# Design review: a minibinder against a Chitinophaga TonB-like protein

## The starting interface

The target was a TonB-like protein from Chitinophaga, possibly a single domain of it.

Target sequence: MKGYIFLIFFACLFSNRLSAQSNESYKQEFDSLTKKVVHNINFSRELREECKSSSISFIISFNKKGKKKDIIFSKNFPVDLKNDIINKVWVFESIKWERFFPVVKNNSYYSILIPVVYYFDVDCMEKIRSEEFANIINDGLTFDSYPLNHLFLLKPLIIRIGKPIR

Starting design: NDDDDGLEGFKRKAREALKELKADPNPQFAPLKDYDEDVEDEDEEMPYLLTAAMMKMARKKFGPQLKKPAQ

Computed backbone of the complex, before any changes:
Amino acid sequence: MKGYIFLIFFACLFSNRLSAQSNESYKQEFDSLTKKVVHNINFSRELREECKSSSISFIISFNKKGKKKDIIFSKNFPVDLKNDIINKVWVFESIKWERFFPVVKNNSYYSILIPVVYYFDVDCMEKIRSEEFANIINDGLTFDSYPLNHLFLLKPLIIRIGKPIR
Amino acid sequence: NDDDDGLEGFKRKAREALKELKADPNPQFAPLKDYDEDVEDEDEEMPYLLTAAMMKMARKKFGPQLKKPAQ
Repeated sequence: MKGYIFLIFFACLFSNRLSAQSNESYKQEFDSLTKKVVHNINFSRELREECKSSSISFIISFNKKGKKKDIIFSKNFPVDLKNDIINKVWVFESIKWERFFPVVKNNSYYSILIPVVYYFDVDCMEKIRSEEFANIINDGLTFDSYPLNHLFLLKPLIIRIGKPIR
Repeated sequence: NDDDDGLEGFKRKAREALKELKADPNPQFAPLKDYDEDVEDEDEEMPYLLTAAMMKMARKKFGPQLKKPAQ
């Protein structure tokens, strides 16, 4: 009877491995995307105020062949960063978006909403009120206009700024 | 309200948002579901909670435009 207990244990391990392997593959793909994006685009350009958390976002629309059709930036998006993204659109064209959103293969165009949240150290974060957090996030997602169809939400890029002094 | 905990209040609301988004059938939140199953290290909680809070706000603001699940 010990043999079938062993088989049950293996079956549980295989189920966890398949689930973990799928989740790990998705996580690895997003980590790869994040590294590629932050390596090429300096999201940490000088901030105006130390310890002031913020968020921004942008929407890139692609044709079926993965070429950029349009870029829309959230309200109050920093001009220098906006220009950097515009000049480096090839970074986003090099991403295989179907690995995140398989249904994009079926569309004549698609749009990716890319939120960016700036995360400071714990000392800075402890000074922020709950209402201010909500306002920071809401402001980062405020656009004058945005695509009506085929909008896909990318997991936010978290940009860590500052380090605890040891 | 005078009992605003700041960061701890944010964490509490973000954990609620995470739970809510994990239950949402919209495929836009599928990456968040997979991410939660992989996260066993509580030291990574803050980026995780920021992610959930941002995605919930995006659902609120763009919900009609976000791709709905296939039947």

The binder had 71 residues, so higher numbers always denote the target; lower numbers denote the binder unless marked otherwise. All structures and outcomes here were computed rather than measured, and real binding may differ.

Helix 3 formed most of the interface. Its Leu50, Met54, Met55, Ala58 and Phe62 covered a hydrophobic surface including target Val117, Leu141 and Leu153, while Lys61 hydrogen-bonded to Asn138, Thr142 and the Leu141 backbone. Helix 1 set Leu7 and Phe10 against Phe133, and helix 2 lay beside Phe152 and Leu153.

## The ends of helix 3 and the flanking segments

With D43E/A53S swapped into helix 3, the binder ended up stronger in prediction. Asp43 had lacked a steady partner, whereas the longer glutamate reached a salt bridge with Arg160 and hydrogen bonds with Tyr119 and the Val122 backbone. Position 53 only grazed Ile137 either way. The contacts pointed to Glu43, though neither mutation was isolated. This mutant became the working design.

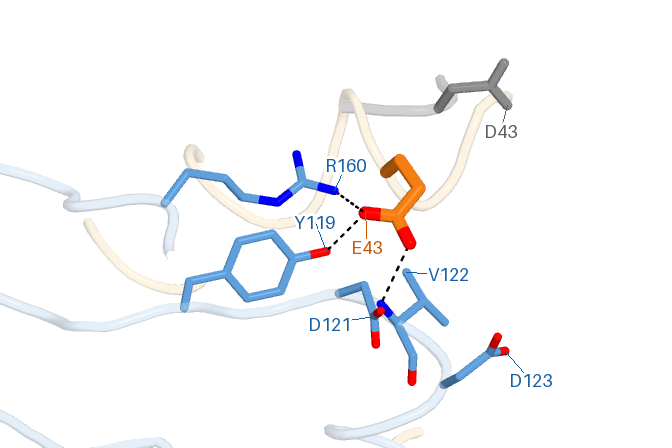
D43E near target Tyr119, Val122 and Arg160, with the old side chain gray (overlaid on the new pose), the new one orange and target residues blue. Each close-up shows one of several predicted models, with close polar atoms joined by dashes; only those that persist from model to model count as bonds in the text.

The thing to know about K67P is that it left the predicted interaction about the same. Proline, late in helix 3, touched Phe152 where lysine had held no stable contact, but this brought no evident benefit and was not kept.

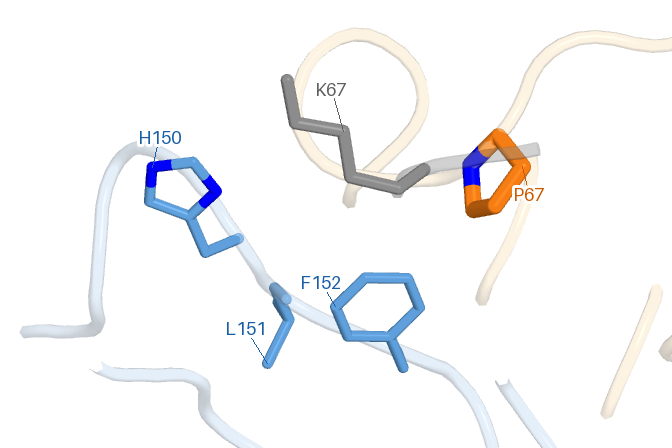
K67P beside target His150, Leu151 and Phe152.

Carrying F29L/P69A, the binder was essentially unchanged in modelled binding. Leu29 in helix 2 met Leu153, which Phe29 did not steadily touch in the working design, and position 69 in helix 3 lost a faint contact with Val103. Despite new backbone hydrogen bonds around helix 2, the working design stood.

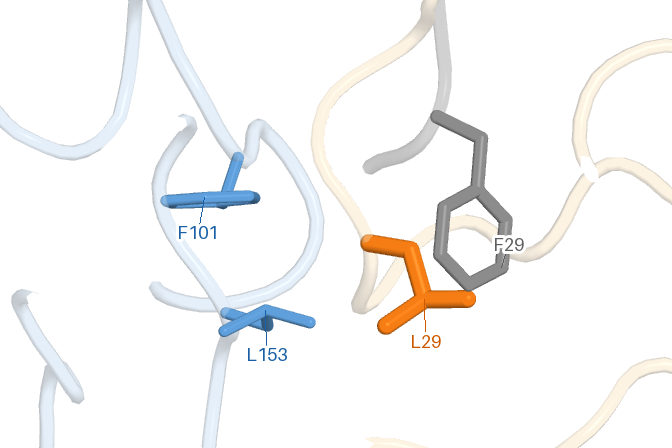
F29L near target Phe101 and Leu153, with the old binder overlaid on the new pose.

The computed outcome of K13R/E43N for target engagement was no real change, and the pair was set aside. Arg13 in helix 1 merely brushed Ser130. Asn43 gave up the salt bridge but kept the hydrogen bonds to Tyr119 and Val122, suggesting that the charge was dispensable here.

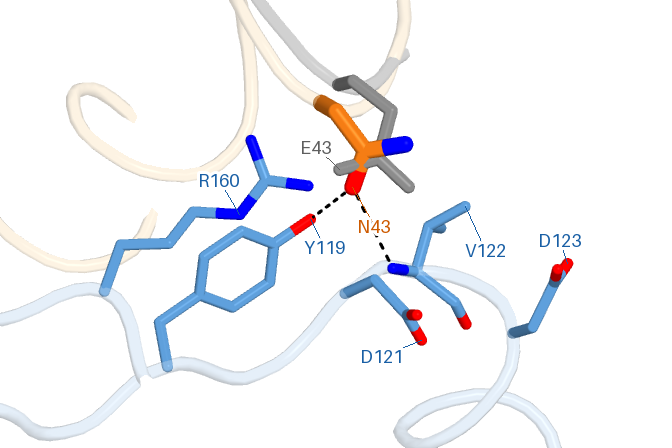
E43N among target Tyr119, Asp121, Val122 and Arg160.

D5E/A30G was predicted to disfavor complex formation and was dropped. Loop residue 5 lost a marginal contact with Ser130, and residue 30 skimmed target Tyr26 instead of target Asn23. Glycine may have loosened helix 2, and Glu43 lost its bonds to Arg160 and Val122, but the local contacts explained little.

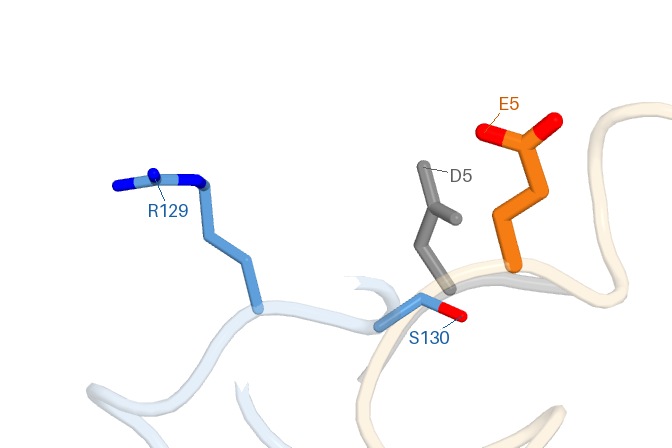
D5E beside target Arg129 and Ser130.

P47M was flagged for a possible gain in predicted affinity and joined the working design. Both residues rested against Ile158, while neighboring Met46 gained contact with Met125. Methionine plausibly suited helix 3 better, restoring a backbone amide hydrogen and offering a flexible hydrophobic side chain.

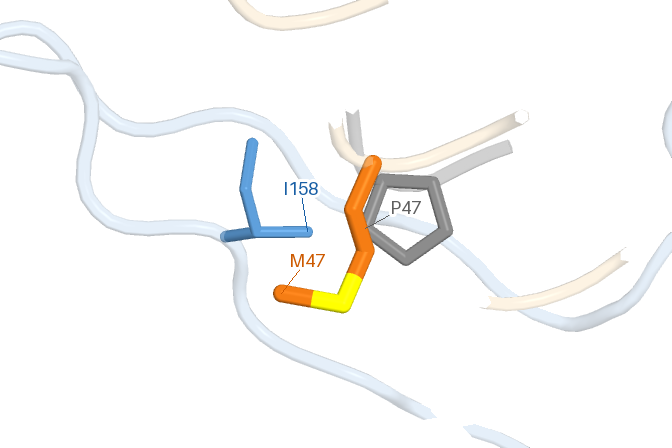
P47M against target Ile158.

## The central hydrophobic surface and helix 2

With L50F/Q65N swapped into helix 3, the binder was predicted to bind much like the working design, which was retained. Phe50 kept Val117 and Tyr119 and added Met125, Phe133 and Ile137, while the shorter Asn65 lost Tyr146 and Leu151. The two effects may have cancelled.

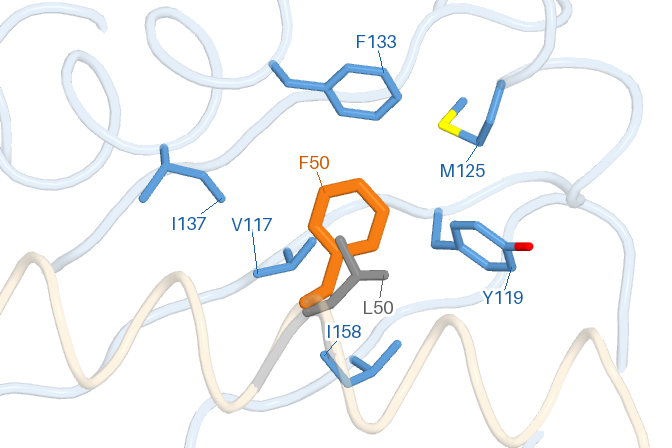
L50F among target Val117, Tyr119, Met125, Phe133 and Ile137.

The main point about Q28V/D34Y is that it greatly weakened the modelled interaction. Gln28 in helix 2 had lain against Phe152 and hydrogen-bonded to the Leu153 backbone; valine did neither. Loop residue 34 stayed peripheral, near target Asn23, so losing the glutamine seemed the likelier cause.

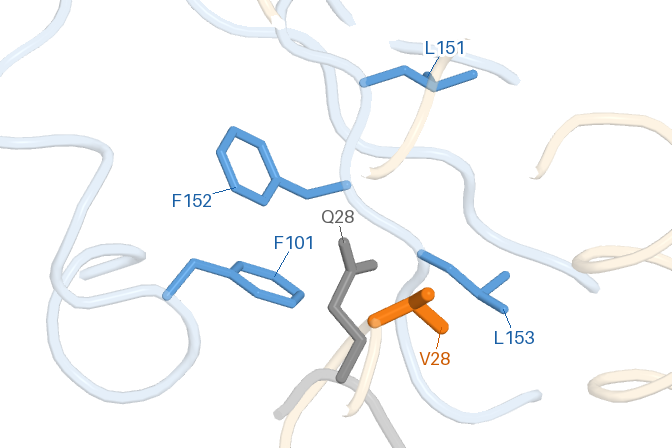
Q28V near target Phe101, Phe152 and Leu153.

Carrying P31A/A58L, the binder was severely impaired in predicted binding. Ala31 in helix 2 kept target Tyr26 and added Lys155. Leu58 in helix 3 reached Leu113 as well as Leu141 and Leu153, but Phe62 lost Leu141 and Met55 lost Lys155. Leucine may have crowded a snug site, although removing the rigid proline could also have mattered.

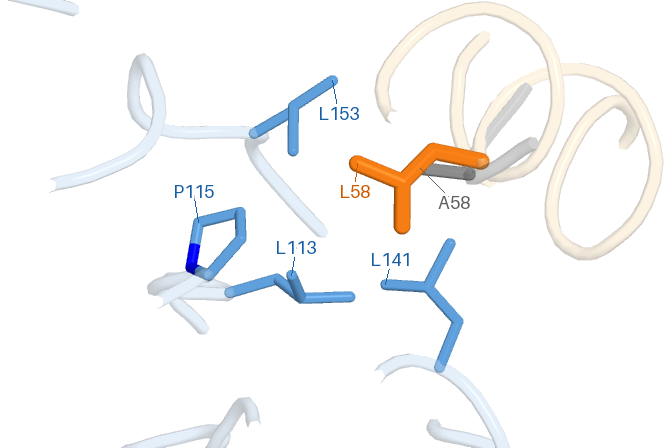
A58L among target Leu113, Pro115, Leu141 and Leu153.

## Helix 3 along the target's strands

The predicted outcome of E42Y/P69A for target engagement was an improvement, and both mutations were carried forward. Glu42 had touched only Val122; tyrosine also lay against Tyr119 and Asp121 and hydrogen-bonded to the backbone from Phe120 to Val122. At the other end of helix 3, Ala69 settled against His150 and Phe152, as it had not in the F29L/P69A mutant. Either end could have contributed.

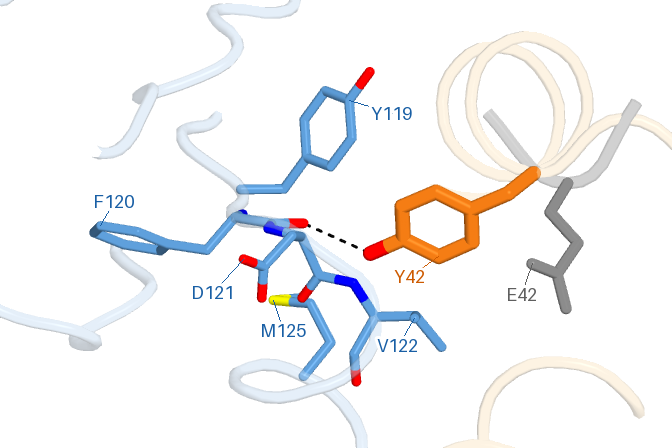
E42Y beside target Tyr119, Phe120, Asp121 and Val122.

E43F/A58I likely disfavored complex formation, according to the prediction. Phe43 stayed against Tyr119 and Arg160 but could form neither the hydrogen bond nor the salt bridge. Ile58 added contact with Pro115, yet put a branched side chain where alanine had fitted. Lost polar bonds, crowding or both could have been responsible.

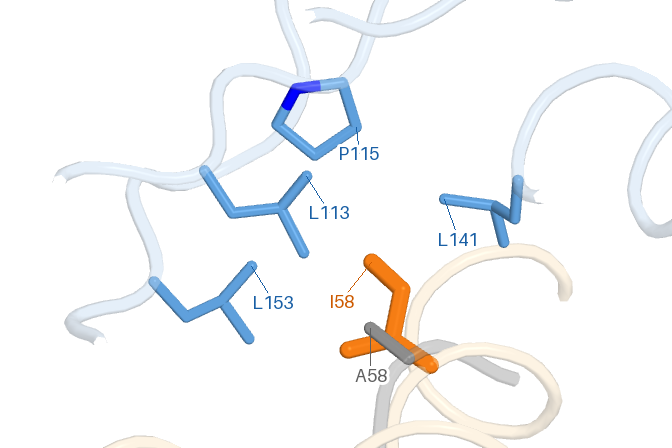
A58I among target Leu113, Pro115, Leu141 and Leu153.

Y42L/L66T was flagged for a possible loss of predicted affinity. Leu42 forfeited the tyrosine's backbone hydrogen bonds and scarcely reached Val122. The smaller, more polar Thr66, late in helix 3, let go of Leu151, Phe152 and Leu153. Both ends of the helix lost contacts, so the cost could not be apportioned.

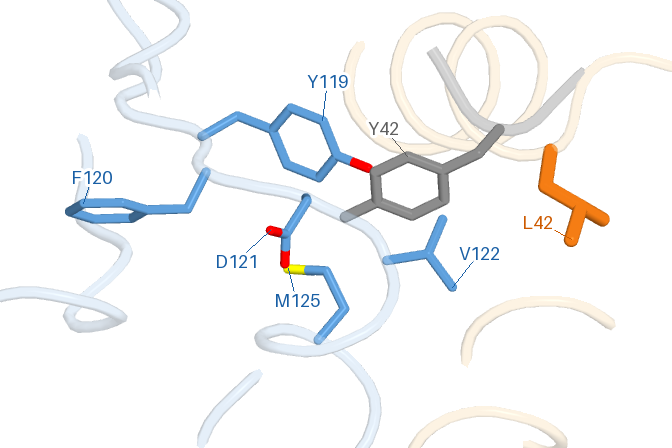
Y42L near target Tyr119, Asp121 and Val122.

With L50I swapped in, the binder ended up weaker in prediction. Isoleucine kept Val117, Tyr119 and Ile158 and even added Phe133, so its own contacts did not explain the loss. Branching next to the backbone may have suited helix 3 less well; elsewhere, Leu7 lost Phe133 and Phe29 lost Leu153.

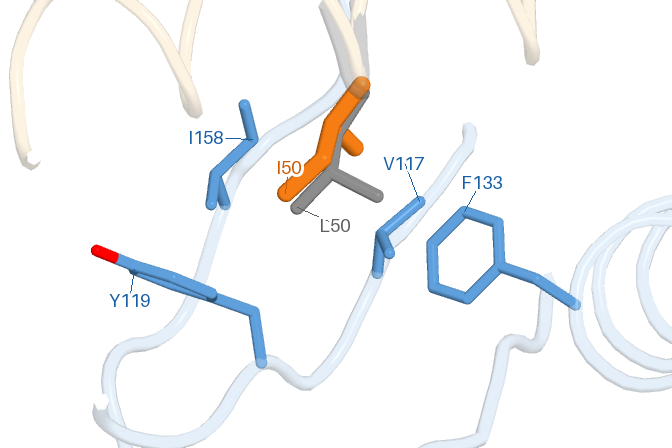
L50I among target Val117, Tyr119, Phe133 and Ile158.

## Helix 1 and the binding face of helix 3

The thing to know about F10A/M55A is that it sharply weakened the computed interaction. Ala10 in helix 1 no longer reached Phe133. Met55 in helix 3 had spanned Leu153, Lys155 and Pro156, whereas alanine only grazed Leu153. Stripping hydrophobic cover from two patches probably accounted for the drop.

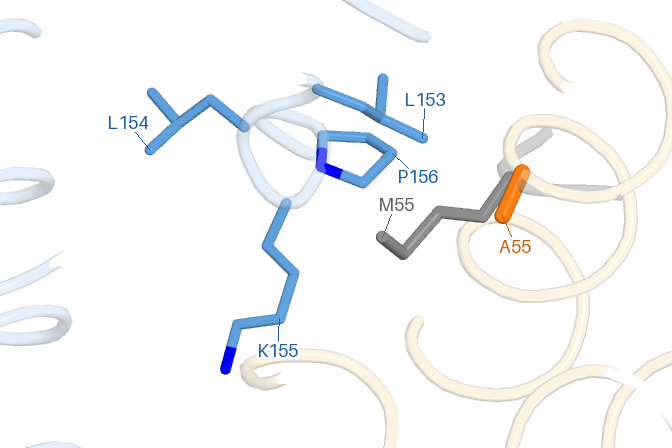
M55A beside target Leu153, Lys155 and Pro156.

Carrying F10L/F62M, the binder was heavily impaired in expected binding relative to the working design. Leu10 still touched Phe133, while Met62 in helix 3 kept Leu113, Phe143 and Tyr146 but lost Leu141 and Leu151. The aromatic rings may have filled these sites more completely.

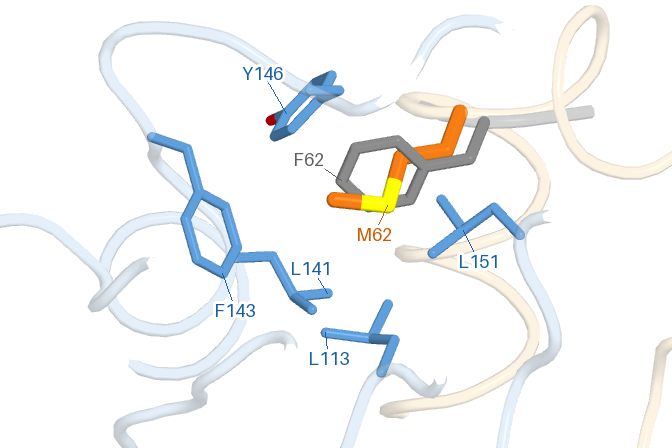
F62M among target Leu113, Leu141, Phe143, Tyr146 and Leu151.

The modelled outcome of M46P/L66E for target engagement was a large loss. Pro46 kept contact with Tyr119 but may have strained helix 3. Glu66 abandoned the hydrophobic stretch from Leu151 to Leu153, as might be expected of a charged side chain that is costly to bury.

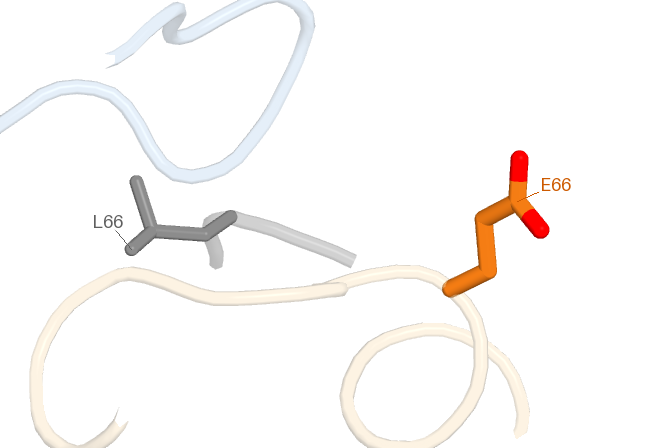
L66E with the old binder overlaid on the new pose and no target residue near enough to draw.

E43Y/K61I was predicted to strongly disfavor complex formation, and the binder shifted on the target. Tyr43 traded its bonds with Tyr119 and Arg160 for a hydrogen bond to the Cys124 backbone. Ile61 still touched Leu141 but lost all of lysine's hydrogen bonds. These polar links may have held helix 3 in register.

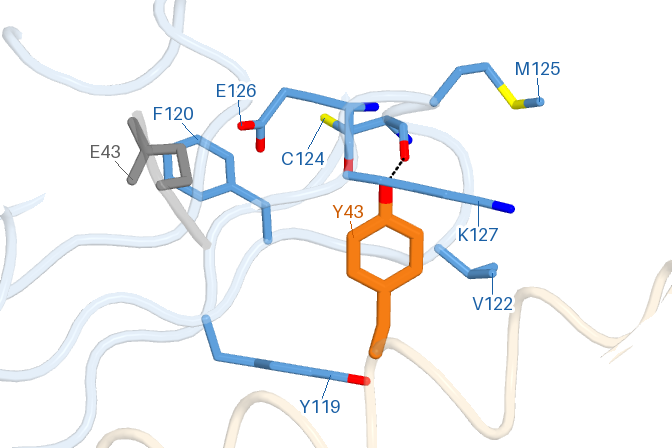
E43Y near target Tyr119, Val122 and Cys124, with the old binder overlaid on the new pose.

F62M alone was flagged for a possible loss of predicted affinity. Methionine retained Leu151 this time but again missed Leu141, supporting a preference for the broad ring. The decline was milder than with F10L/F62M, implying that F10L had added to that loss.

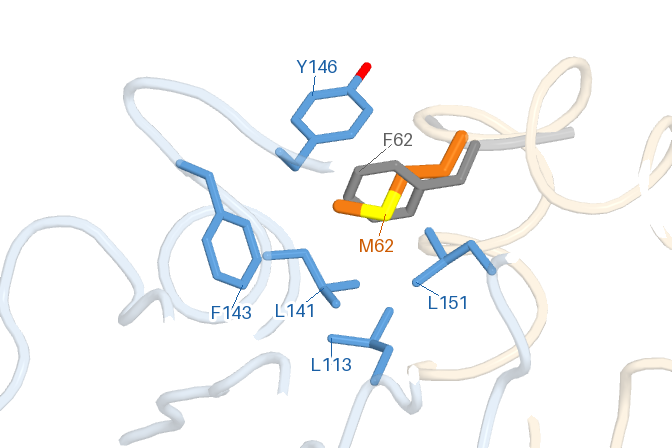
F62M beside target Leu113, Leu141, Phe143, Tyr146 and Leu151.

## The whole interface

The best design carried E42Y/D43E/P47M/A53S/P69A. It was predicted to bind far better than the starting design, with a confidently modelled interface.

Final design: NDDDDGLEGFKRKAREALKELKADPNPQFAPLKDYDEDVEDYEEEMMYLLTASMMKMARKKFGPQLKKAAQ

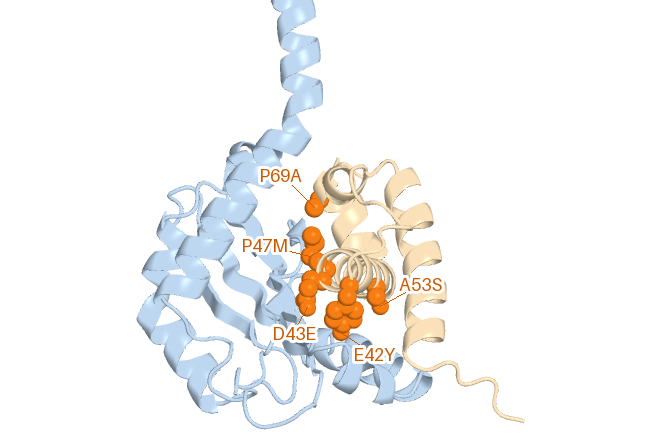
The final complex, with the target pale blue, the binder pale orange and side chains that differ from the start as orange spheres.

The predictions favored a long helix with a hydrophobic face: Leu50 against target Val117 and Tyr119, Met54 and Met55 around Pro156, a small Ala58 against Leu141 and Leu153, aromatic Phe62 beside Phe143 and Tyr146, and Leu66 along Leu151 to Leu153. Met54 was never varied, so its role rested on contacts alone. Single mutations supported methionine over proline at 47, leucine over isoleucine at 50 and phenylalanine over methionine at 62.

Around that face, the predictions favored side chains able to hydrogen-bond to the target, often to its backbone: Gln28, Tyr42, Glu43 (or asparagine) and Lys61. Phe10 against target Phe133 also appeared worth keeping. They disfavored mutants with bulk at 58, alanine at 10 and 55, polar residues at 66, aromatics at 43, proline at 46, or aliphatic replacements at 28, 42 and 61, although these lessons came from paired mutations. Extra contacts alone did not reliably improve predicted binding.